Designing a nanobody against PNO1

The starting design is a 121-residue nanobody, modelled against the eukaryotic pre-rRNA-processing protein PNO1.

Target sequence: MYKSSPQFREIPVPRHRFSPLLKEWKKIYEPLVKHLNLQVRMNLKAKRVELRTSKYTTDLGSIQKAADFVKAFMLGFNVDDAIAILRVDDLYIDSFDIKDVKTLEGDHLSRAIGRIAGKNGKVKFAIENASKTRVVLADTSIHILGSFQNIKIARDAIVSLILGSPPGKVNANLAIVSSRMKQRF

Starting nanobody: QVQLVESGGGLVQAGGSLRLSCTASGYTSNINDMAWYRQAPGKERELVAAISRGGSTKYADSVKGRFTISRDNTKNTVSLQMDSLKPEDTAVYYCNADWFDPSTLEAATFWGQGTQVTVSS

Predicted complex (target, then binder):
């Protein structure tokens, strides 16, 4: 059995993620050390999470999966959602900015953000459930975690909201698209 | 920098008993959970038993009531008493330790080399 070459990854920690990182550190490092056999360090001075392979690391893809998991946490996904990255091979994160879809400023940008979230987050929650994704809205940035096909469903719904479609129309279309996905096989 | 050394494996007849032992050396003060895993030929490595620093234990369903994990934190040893052994218990048994340094916020896991347990009919 050939050992993998030593590998190293660093994931920057944004300032607003330091407190959540400290609070959740055990939930983050445990699967990485126990299941992936990696070495993990929170480098507070450098503001990085550091990942290293160990002599016990057997899966060549483990350190990249771990890096993707930690990066998802830094983007704003909670640990319980992001951990799926370690367990499922076909999960991705798609990221885009609201302003890349449509030039919006001031009140128009604020209203677009409000349409995506909805009252008490209900619009975002409906998108997540219908598309089987998780969505993070951080400032004007949108991050979608899911399978390739599921991300497209969520992205199209969010883009429609940005372009001005009413949430009721978007939810109706989500129900149609979700029903077609279940019938495909 | 933790080394785990297992002992106590061997050949035993069904219904018999063995006691596995694992001693940790190196930076052992940062060891948290210790555990025994096993891997039979053609199968994936599976958890057999685990024990926390405080003594809380966990067992695989297939070994409950037959195996007992115990730990001596002053000697940095973990033991697995295996009673009523069955041929399906035949495997390489591995010692495992979780490690965390609160001063550097570094985490790692360590494995022993494995010890063979063979249970004959």
């Amino acid at each position: 059995m050939y050992k993998s070459s030593p590998q190293f990854r660093e994931i920057p920690v944004p300032r607003h993620r330091f407190s959540p990182l400290l609070k959740e550190w055990k939930k983050i490092y445990e699967p990485l050390v126990k299941h992936l056999n990696l070495q993990v360090r929170m480098n507070l001075k450098a503001k990085r999470v550091e990942l290293r392979t160990s002599k016990y690391t057997t899966d060549l893809g483990s350190i990249q999966k771990a890096a993707d998991f930690v990066k998802a946490f830094m983007l704003g996904f909670n640990v319980d959602d992001a951990i799926a990255i370690l367990r499922v091979d076909d999960l991705y994160i798609d990221s885009f900015d609201i302003k890349d879809v449509k030039t919006l400023e001031g009140d128009h940008l604020s209203r677009a953000i409000g349409r995506i979230a909805g009252k008490n987050g209900k619009v975002k929650f409906a998108i997540e459930n219908a598309s089987k994704t998780r969505v993070v809205l951080a400032d004007t940035s949108i991050h979608i975690l899911g399978s390739f096909q599921n991300i497209k469903i969520a992205r199209d719904a969010i883009v429609s909201l940005i372009l001005g479609s009413p949430p009721g129309k978007v939810n109706a279309n989500l129900a149609i698209v979700s029903s077609r996905m279940k019938q495909r096989f | 920098q933790v080394q785990l050394v297992e002992s106590g494996g061997g050949l035993v007849q069904a219904g018999g008993s063995l006691r596995l032992s694992c001693t940790a050396s190196g930076y052992t003060s940062n060891i948290n959970d210790m555990a025994w895993y096993r891997q039979a030929p053609g199968k994936e490595r599976e958890l057999v038993a685990a024990i926390s620093r405080g003594g809380s234990t966990k067992y695989a369903d297939s070994v409950k009531g037959r195996f007992t994990i115990s730990r001596d934190n002053t000697k940095n040893t973990v033991s697995l008493q295996m009673d009523s052994l069955k041929p399906e218990d035949t495997a390489v048994y591995y010692c495992n330790a979780d490690w965390f340094d609160p001063s550097t916020l570094e985490a790692a896991t360590f494995w022993g080399q494995g010890t063979q347990v063979t249970v004959s009919s």

Numbering runs sequentially along each chain rather than following an antibody scheme. Every structure and binding outcome here is computed, and none is measured.

The nanobody sits against a helix and a neighbouring strand, mainly through CDR3. Binder D33 (CDR1) and D98 form salt bridges with target K34, while binder F100 rests on target W25 and Y29. Binder L105 and A107 pair their backbones with target M42 and V40, and binder E106 lies against target R41. Binder T109 meets target V33 and N37, and framework W111 reaches target N37 and Y56.

Each candidate mutates the reference, the best design so far, and is compared with it. All mutations are in the binder.

1. Problem: Does T109W, in CDR3, leave predicted binding intact? Solution: No, it impairs it severely. Threonine fits against target V33 and N37, whereas tryptophan yields no reliable model of the complex. The large ring probably lacks room there. The starting design remains the reference.

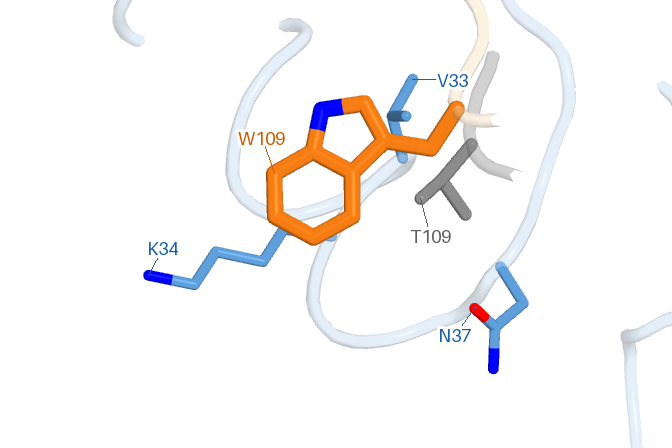
T109W beside target V33, K34 and N37, with the old side chain gray, the new one orange and target residues blue. Each close-up shows one of several predicted models, with close polar atoms joined by dashes; the text follows the consensus of the predictions, so the two can differ.

2. Problem: How do F100L and A107M alter modelled recognition of the target? Solution: Recognition worsens greatly. In the reference, both CDR3 positions touch target Y29, with F100 also covering target W25. The candidate cannot be placed with confidence. Losing a ring or crowding alanine's place beside the strand could be responsible, and both mutations are dropped.

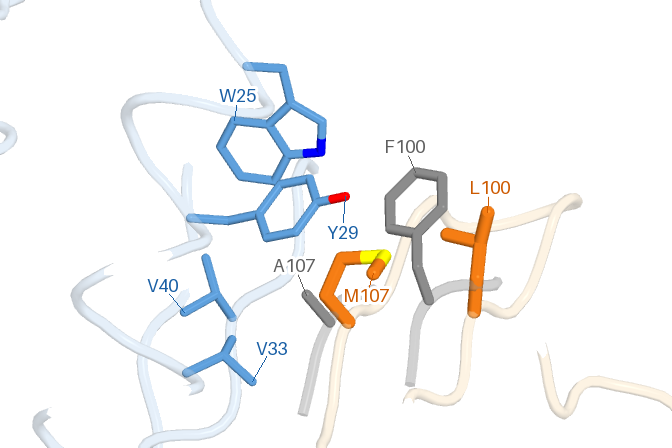
F100L and A107M with target W25, Y29, V33 and V40.

3. Problem: Is predicted binding worse or better with L105M and T109P? Solution: Better. Methionine keeps the backbone pairing with target M42 and packs against target W25, though leucine's contact with target L44 and backbone hydrogen bond to W25 disappear. Proline retains target V33 and N37 and adds Y56. Its ring may also steady CDR3, but neither mutation is tested alone. Both enter the reference.

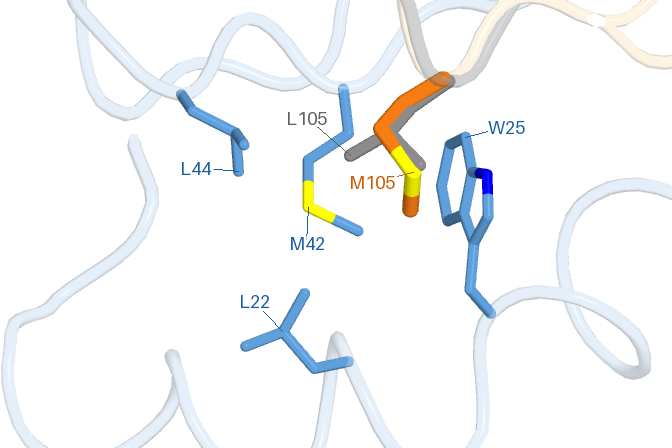
L105M among target L22, W25, M42 and L44.

4. Problem: With F100Y, would the binder be expected to hold the target more firmly? Solution: Yes, more firmly. Tyrosine preserves the packing on target W25 and Y29 and adds a hydrogen bond to W25. Binder M105 also reaches target L44, and binder P109 reaches target L38. An aromatic ring with a polar tip seems to suit this patch, and Y100 is carried forward.

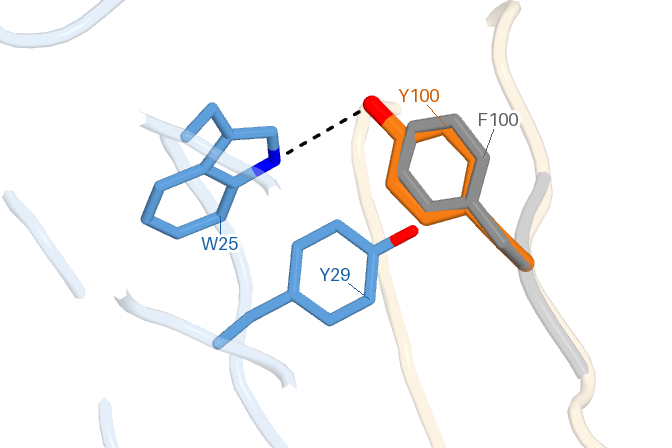
F100Y beside target W25 and Y29.

5. Problem: Would the D98Y, M105L candidate be predicted to bind less well than the reference? Solution: No, it would bind better. In the reference, binder D98 touches target K34 but lies near the like-charged target E30. Tyrosine hydrogen-bonds to E30 and spreads across target Y29, E30, V33 and K34, while binder D33 regains its salt bridge to K34. The restored leucine keeps target M42 and L44 but gives up L22 and W25, and binder P109 loses target Y56. Trading repulsion for packing plausibly explains the gain, though the mutations are not separated. This candidate becomes the reference.

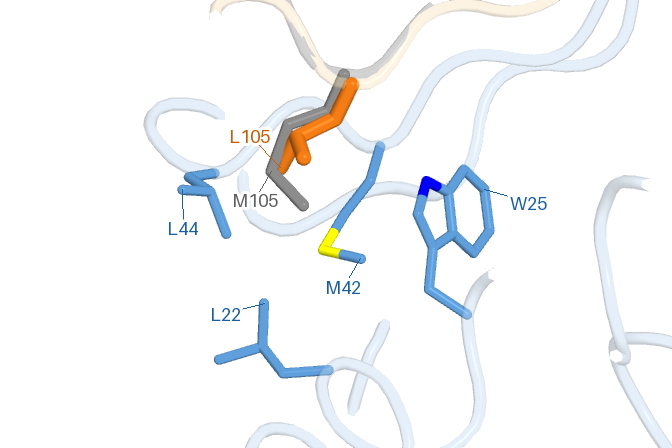
M105L among target L22, W25, M42 and L44.

6. Problem: Do D33E and A108L leave predicted binding intact? Solution: Yes, essentially untouched. In CDR1, glutamate reproduces aspartate's salt bridge to target K34 and its proximity to target E30. In CDR3, leucine packs against target Q39, which alanine only grazes. The extra contact brings no evident benefit, so the reference stands.

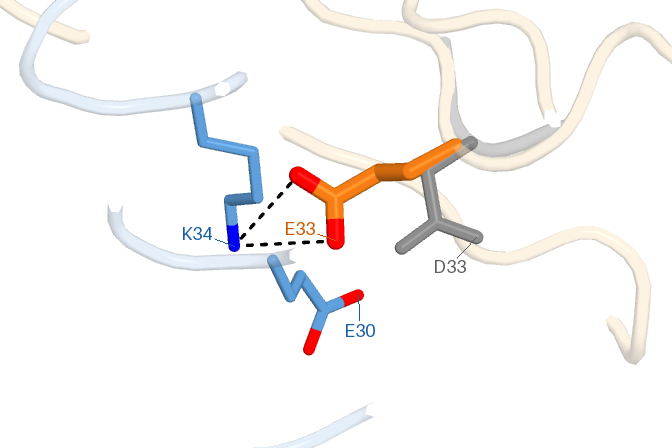
D33E beside target E30 and K34.

7. Problem: How do Y100V and L105V alter modelled recognition? Solution: Recognition worsens sharply. Binder V100 touches target Y29 but loses W25. Binder V105 keeps its pairing with target M42 and exchanges target L44 for W25, while binder P109 loses target S54. These short side chains probably cover the hydrophobic surface less fully. Neither is kept.

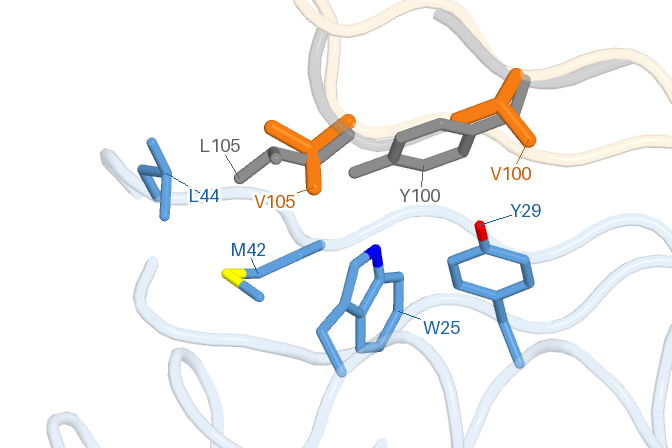
Y100V and L105V with target W25, Y29, M42 and L44.

8. Problem: Is predicted binding worse or better with Y98G and Y100P? Solution: Much worse. Both tyrosines lie on the target helix in the reference. Without them the nanobody sits differently: G98 makes no lasting contact, and P100 meets target Q39, with a backbone hydrogen bond to target R52. The rings may anchor the loop, although glycine and proline could also reshape it. The tyrosines stay.

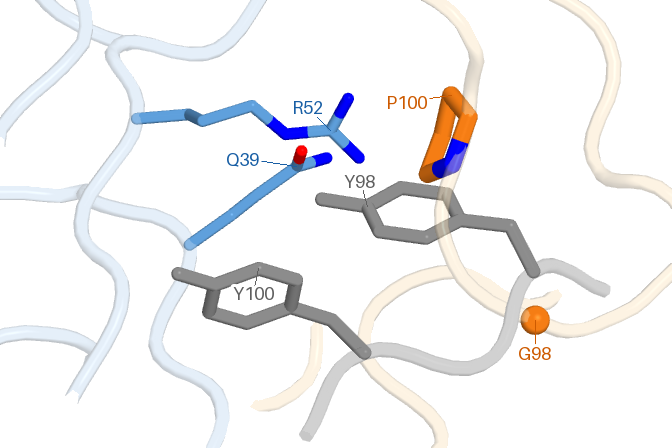
Y98G and Y100P with target Q39 and R52, the reference binder overlaid on the candidate's pose.

9. Problem: With A107V and P109G, would the binder be expected to hold on more firmly? Solution: No, far less firmly. Binder A107 packs on target Y29 while pairing with target V40, and binder P109 contacts target V33, N37, L38 and S54. No dependable pose emerges for the candidate. Valine may crowd the first site and glycine loosen the second, so the reference is retained.

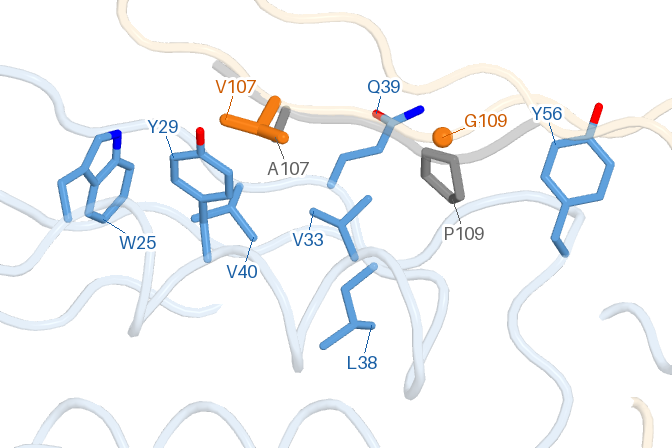
A107V and P109G with target Y29, V33, L38, V40 and Y56.

10. Problem: Would the E106N, A107W candidate be predicted to bind less well than the reference? Solution: Yes, far less well. The reference lays binder E106 against target R41 and tucks binder A107 beside target Y29. With asparagine and tryptophan, the model finds no convincing placement. Bulk at 107 is again a suspect, but so is losing a negative charge beside arginine. Both mutations are discarded.

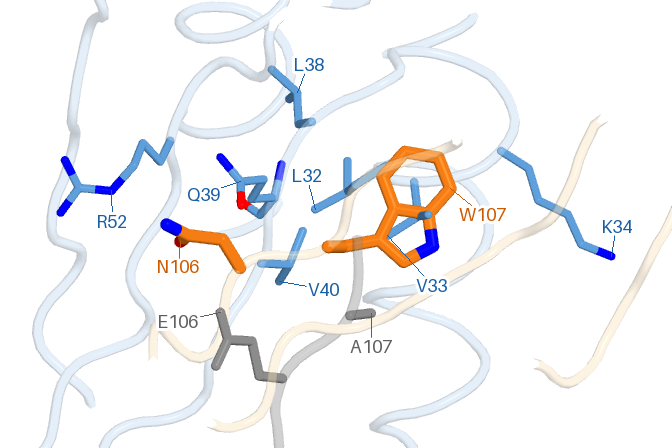
E106N and A107W, overlaid on the reference pose, with target V33, L38, Q39 and V40.

11. Problem: Do Y100N and P109S leave predicted binding intact? Solution: No, they impair it badly. Asparagine keeps target Y29 but loses W25, and serine retains only target V33 of proline's partners. Binder Y98 also loses its hydrogen bond to target E30, and binder D33 its packing on target K34. Small polar groups appear to replace the two rings poorly, and neither is adopted.

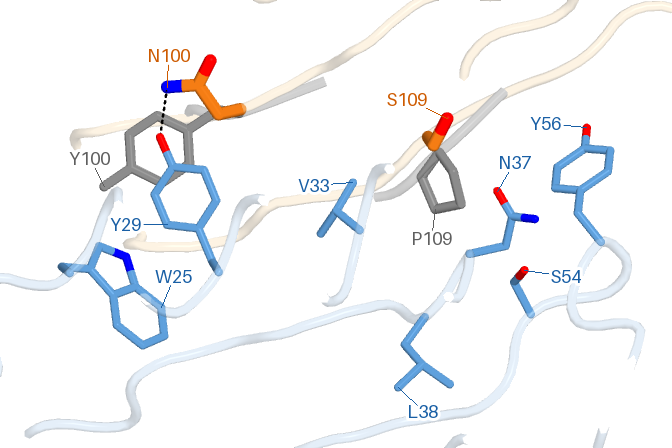
Y100N and P109S with target W25, Y29, V33, N37 and L38.

12. Problem: How do Y98H and P109V alter modelled recognition? Solution: Recognition worsens. Histidine keeps only target K34 from tyrosine's broad footprint. Valine holds target V33 and N37 but not L38 or S54. Binder D33 loses its salt bridge to target K34, while binder W111 gains a backbone hydrogen bond to target Y56. Either mutation could contribute to the decline, and the reference is unchanged.

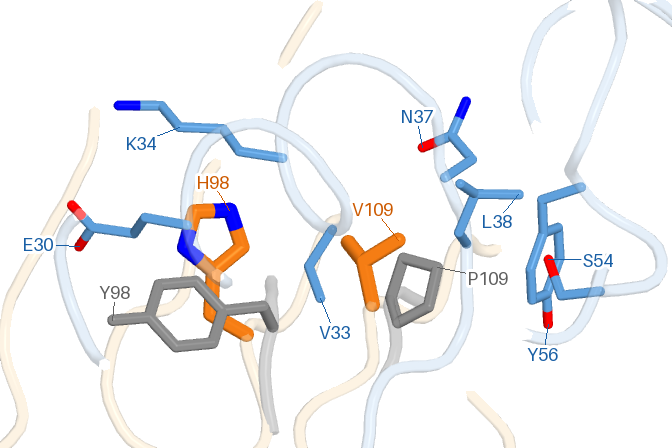
Y98H and P109V with target E30, V33, K34, N37 and L38.

13. Problem: Is predicted binding worse or better with Y98H alone? Solution: Worse. Histidine again touches only target K34, giving up Y29, V33 and all contact with E30, including the hydrogen bond. Binder D33 also stops packing on target K34. This isolates position 98 and suggests that a ring is not enough: tyrosine's reach and hydroxyl seem to matter. Y98 stays.

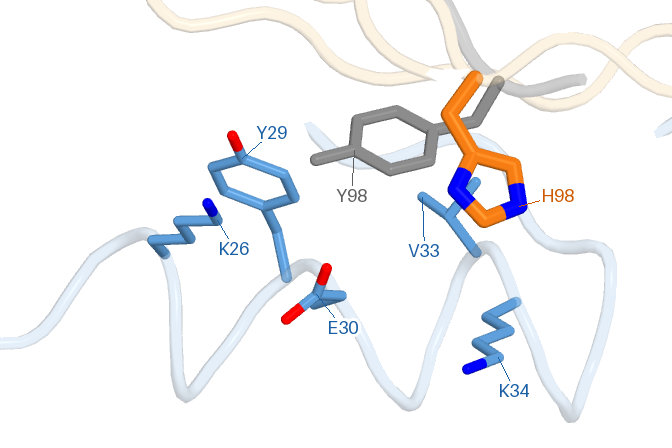
Y98H beside target Y29, E30, V33 and K34.

14. Problem: With L105Q and A107F, would the binder be expected to hold on more firmly? Solution: No, far less firmly. Glutamine only skims the strand, losing leucine's packing and its backbone pairing with target M42. Phenylalanine keeps the pairing with target V40 and adds target W25 and V33 to Y29. Binder T104 gains a backbone hydrogen bond to target R41, but binder Y98 loses target E30. A ring can thus fit at 107, though perhaps at its neighbours' expense, and polar glutamine probably suits the oily patch poorly. Neither is retained.

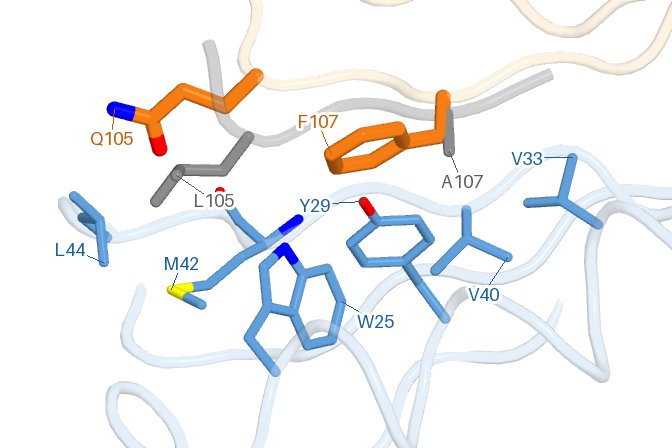
L105Q and A107F with target W25, Y29, V40, M42 and L44.

15. Problem: Would the L105F, P109A candidate be predicted to bind less well than the reference? Solution: Yes, much less well. Phenylalanine keeps leucine's contacts and adds target L22 and W25. Alanine, however, retains only target V33, while binder Y98 loses target E30 and binder D33 stops packing on target K34. Added bulk at one site may disturb the rest, or proline's loss may dominate. The reference stands.

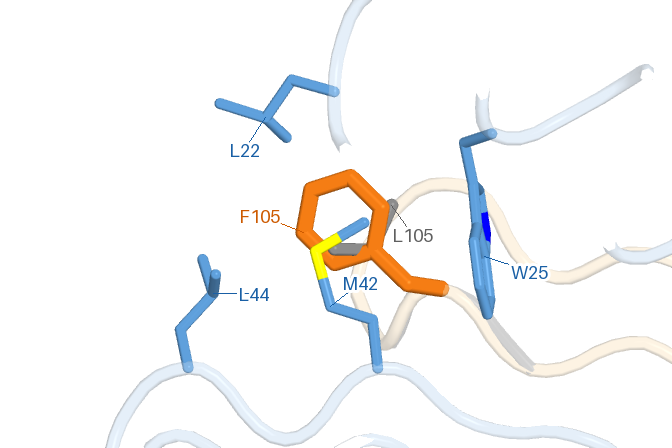
L105F among target L22, W25, M42 and L44.

16. Problem: Do Y100H and F110R leave predicted binding intact? Solution: No, they impair it. Histidine packs on target W25 and Y29 as tyrosine does, and even hydrogen-bonds to W25, a bond the current reference lacks. Arginine, like phenylalanine, merely brushes target Y56. Binder A108 gains target Q39, while binder P109 loses target S54 and binder D33 its packing on target K34. These small shifts do not clearly explain the result. Both mutations are set aside.

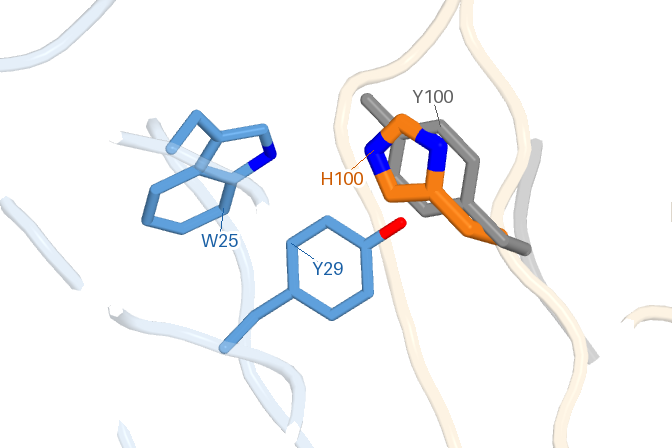
Y100H beside target W25 and Y29.

17. Problem: How do T104N and P109R alter modelled recognition? Solution: Recognition worsens greatly. Position 104 stays at the fringe of target R41 and M42. Arginine abandons proline's contacts to pack on target K34 and hydrogen-bond to its backbone. Binder L105 and W111 pick up contacts with target W25 and Y56, respectively, but binder Y98 loses its hydrogen bond to target E30. The long, charged arginine is the likelier cause, though it is not tested alone. Neither mutation is kept.

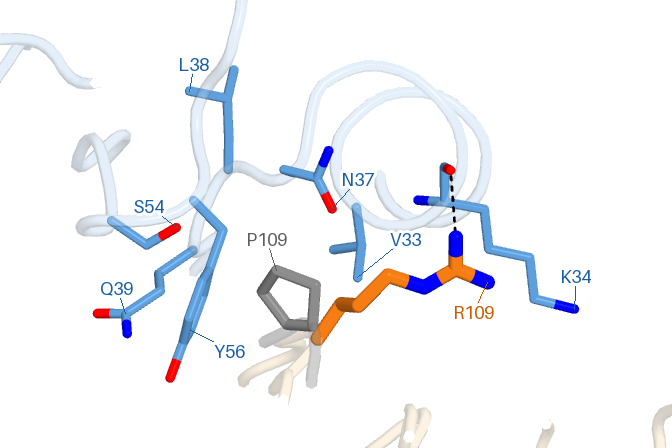
P109R with target V33, K34, N37, L38 and S54.

The best design overall is candidate 5, which differs from the start by D98Y, F100Y and T109P. It has a confidently modelled interface and is predicted to bind far better than the starting nanobody.

Final sequence: QVQLVESGGGLVQAGGSLRLSCTASGYTSNINDMAWYRQAPGKERELVAAISRGGSTKYADSVKGRFTISRDNTKNTVSLQMDSLKPEDTAVYYCNAYWYDPSTLEAAPFWGQGTQVTVSS

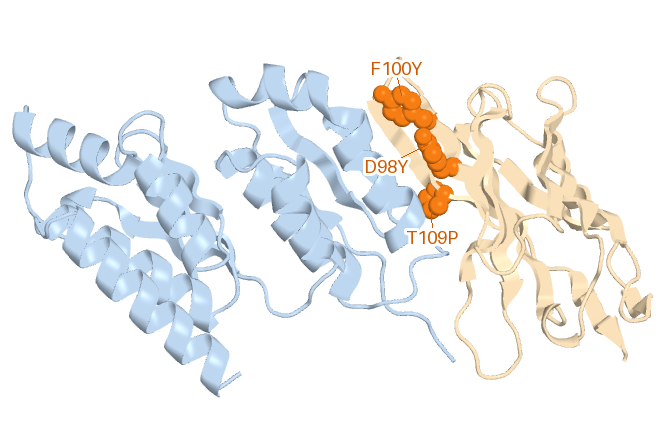
The whole final complex, with the target pale blue, the binder pale orange and side chains that differ from the start shown as orange spheres.

For this face of PNO1, the predictions favor a CDR3 that covers the helix with aromatic rings while pairing its backbone with the strand. Tyrosine is preferred at binder position 98, spanning target Y29 to K34 and hydrogen-bonding to E30, and at 100, against target W25 and Y29. These two preferences have support from single mutations.

Mostly from paired mutations, the predictions also favor a medium hydrophobic side chain at binder 105, leucine or methionine, against target M42 and L44; alanine at 107, beside target Y29 and V40; and compact, rigid proline at 109, against target V33, N37 and L38. An acid at binder 33 pairs with target K34. Binder E106 and W111 keep their contacts in the final design, though neither is probed alone.

The predictions argue against tryptophan at 109 and histidine at 98 and, less directly, against shrinking either tyrosine, enlarging A107, making 105 polar or giving up P109. They favor preserving the fit of the whole loop over adding contacts at any one position.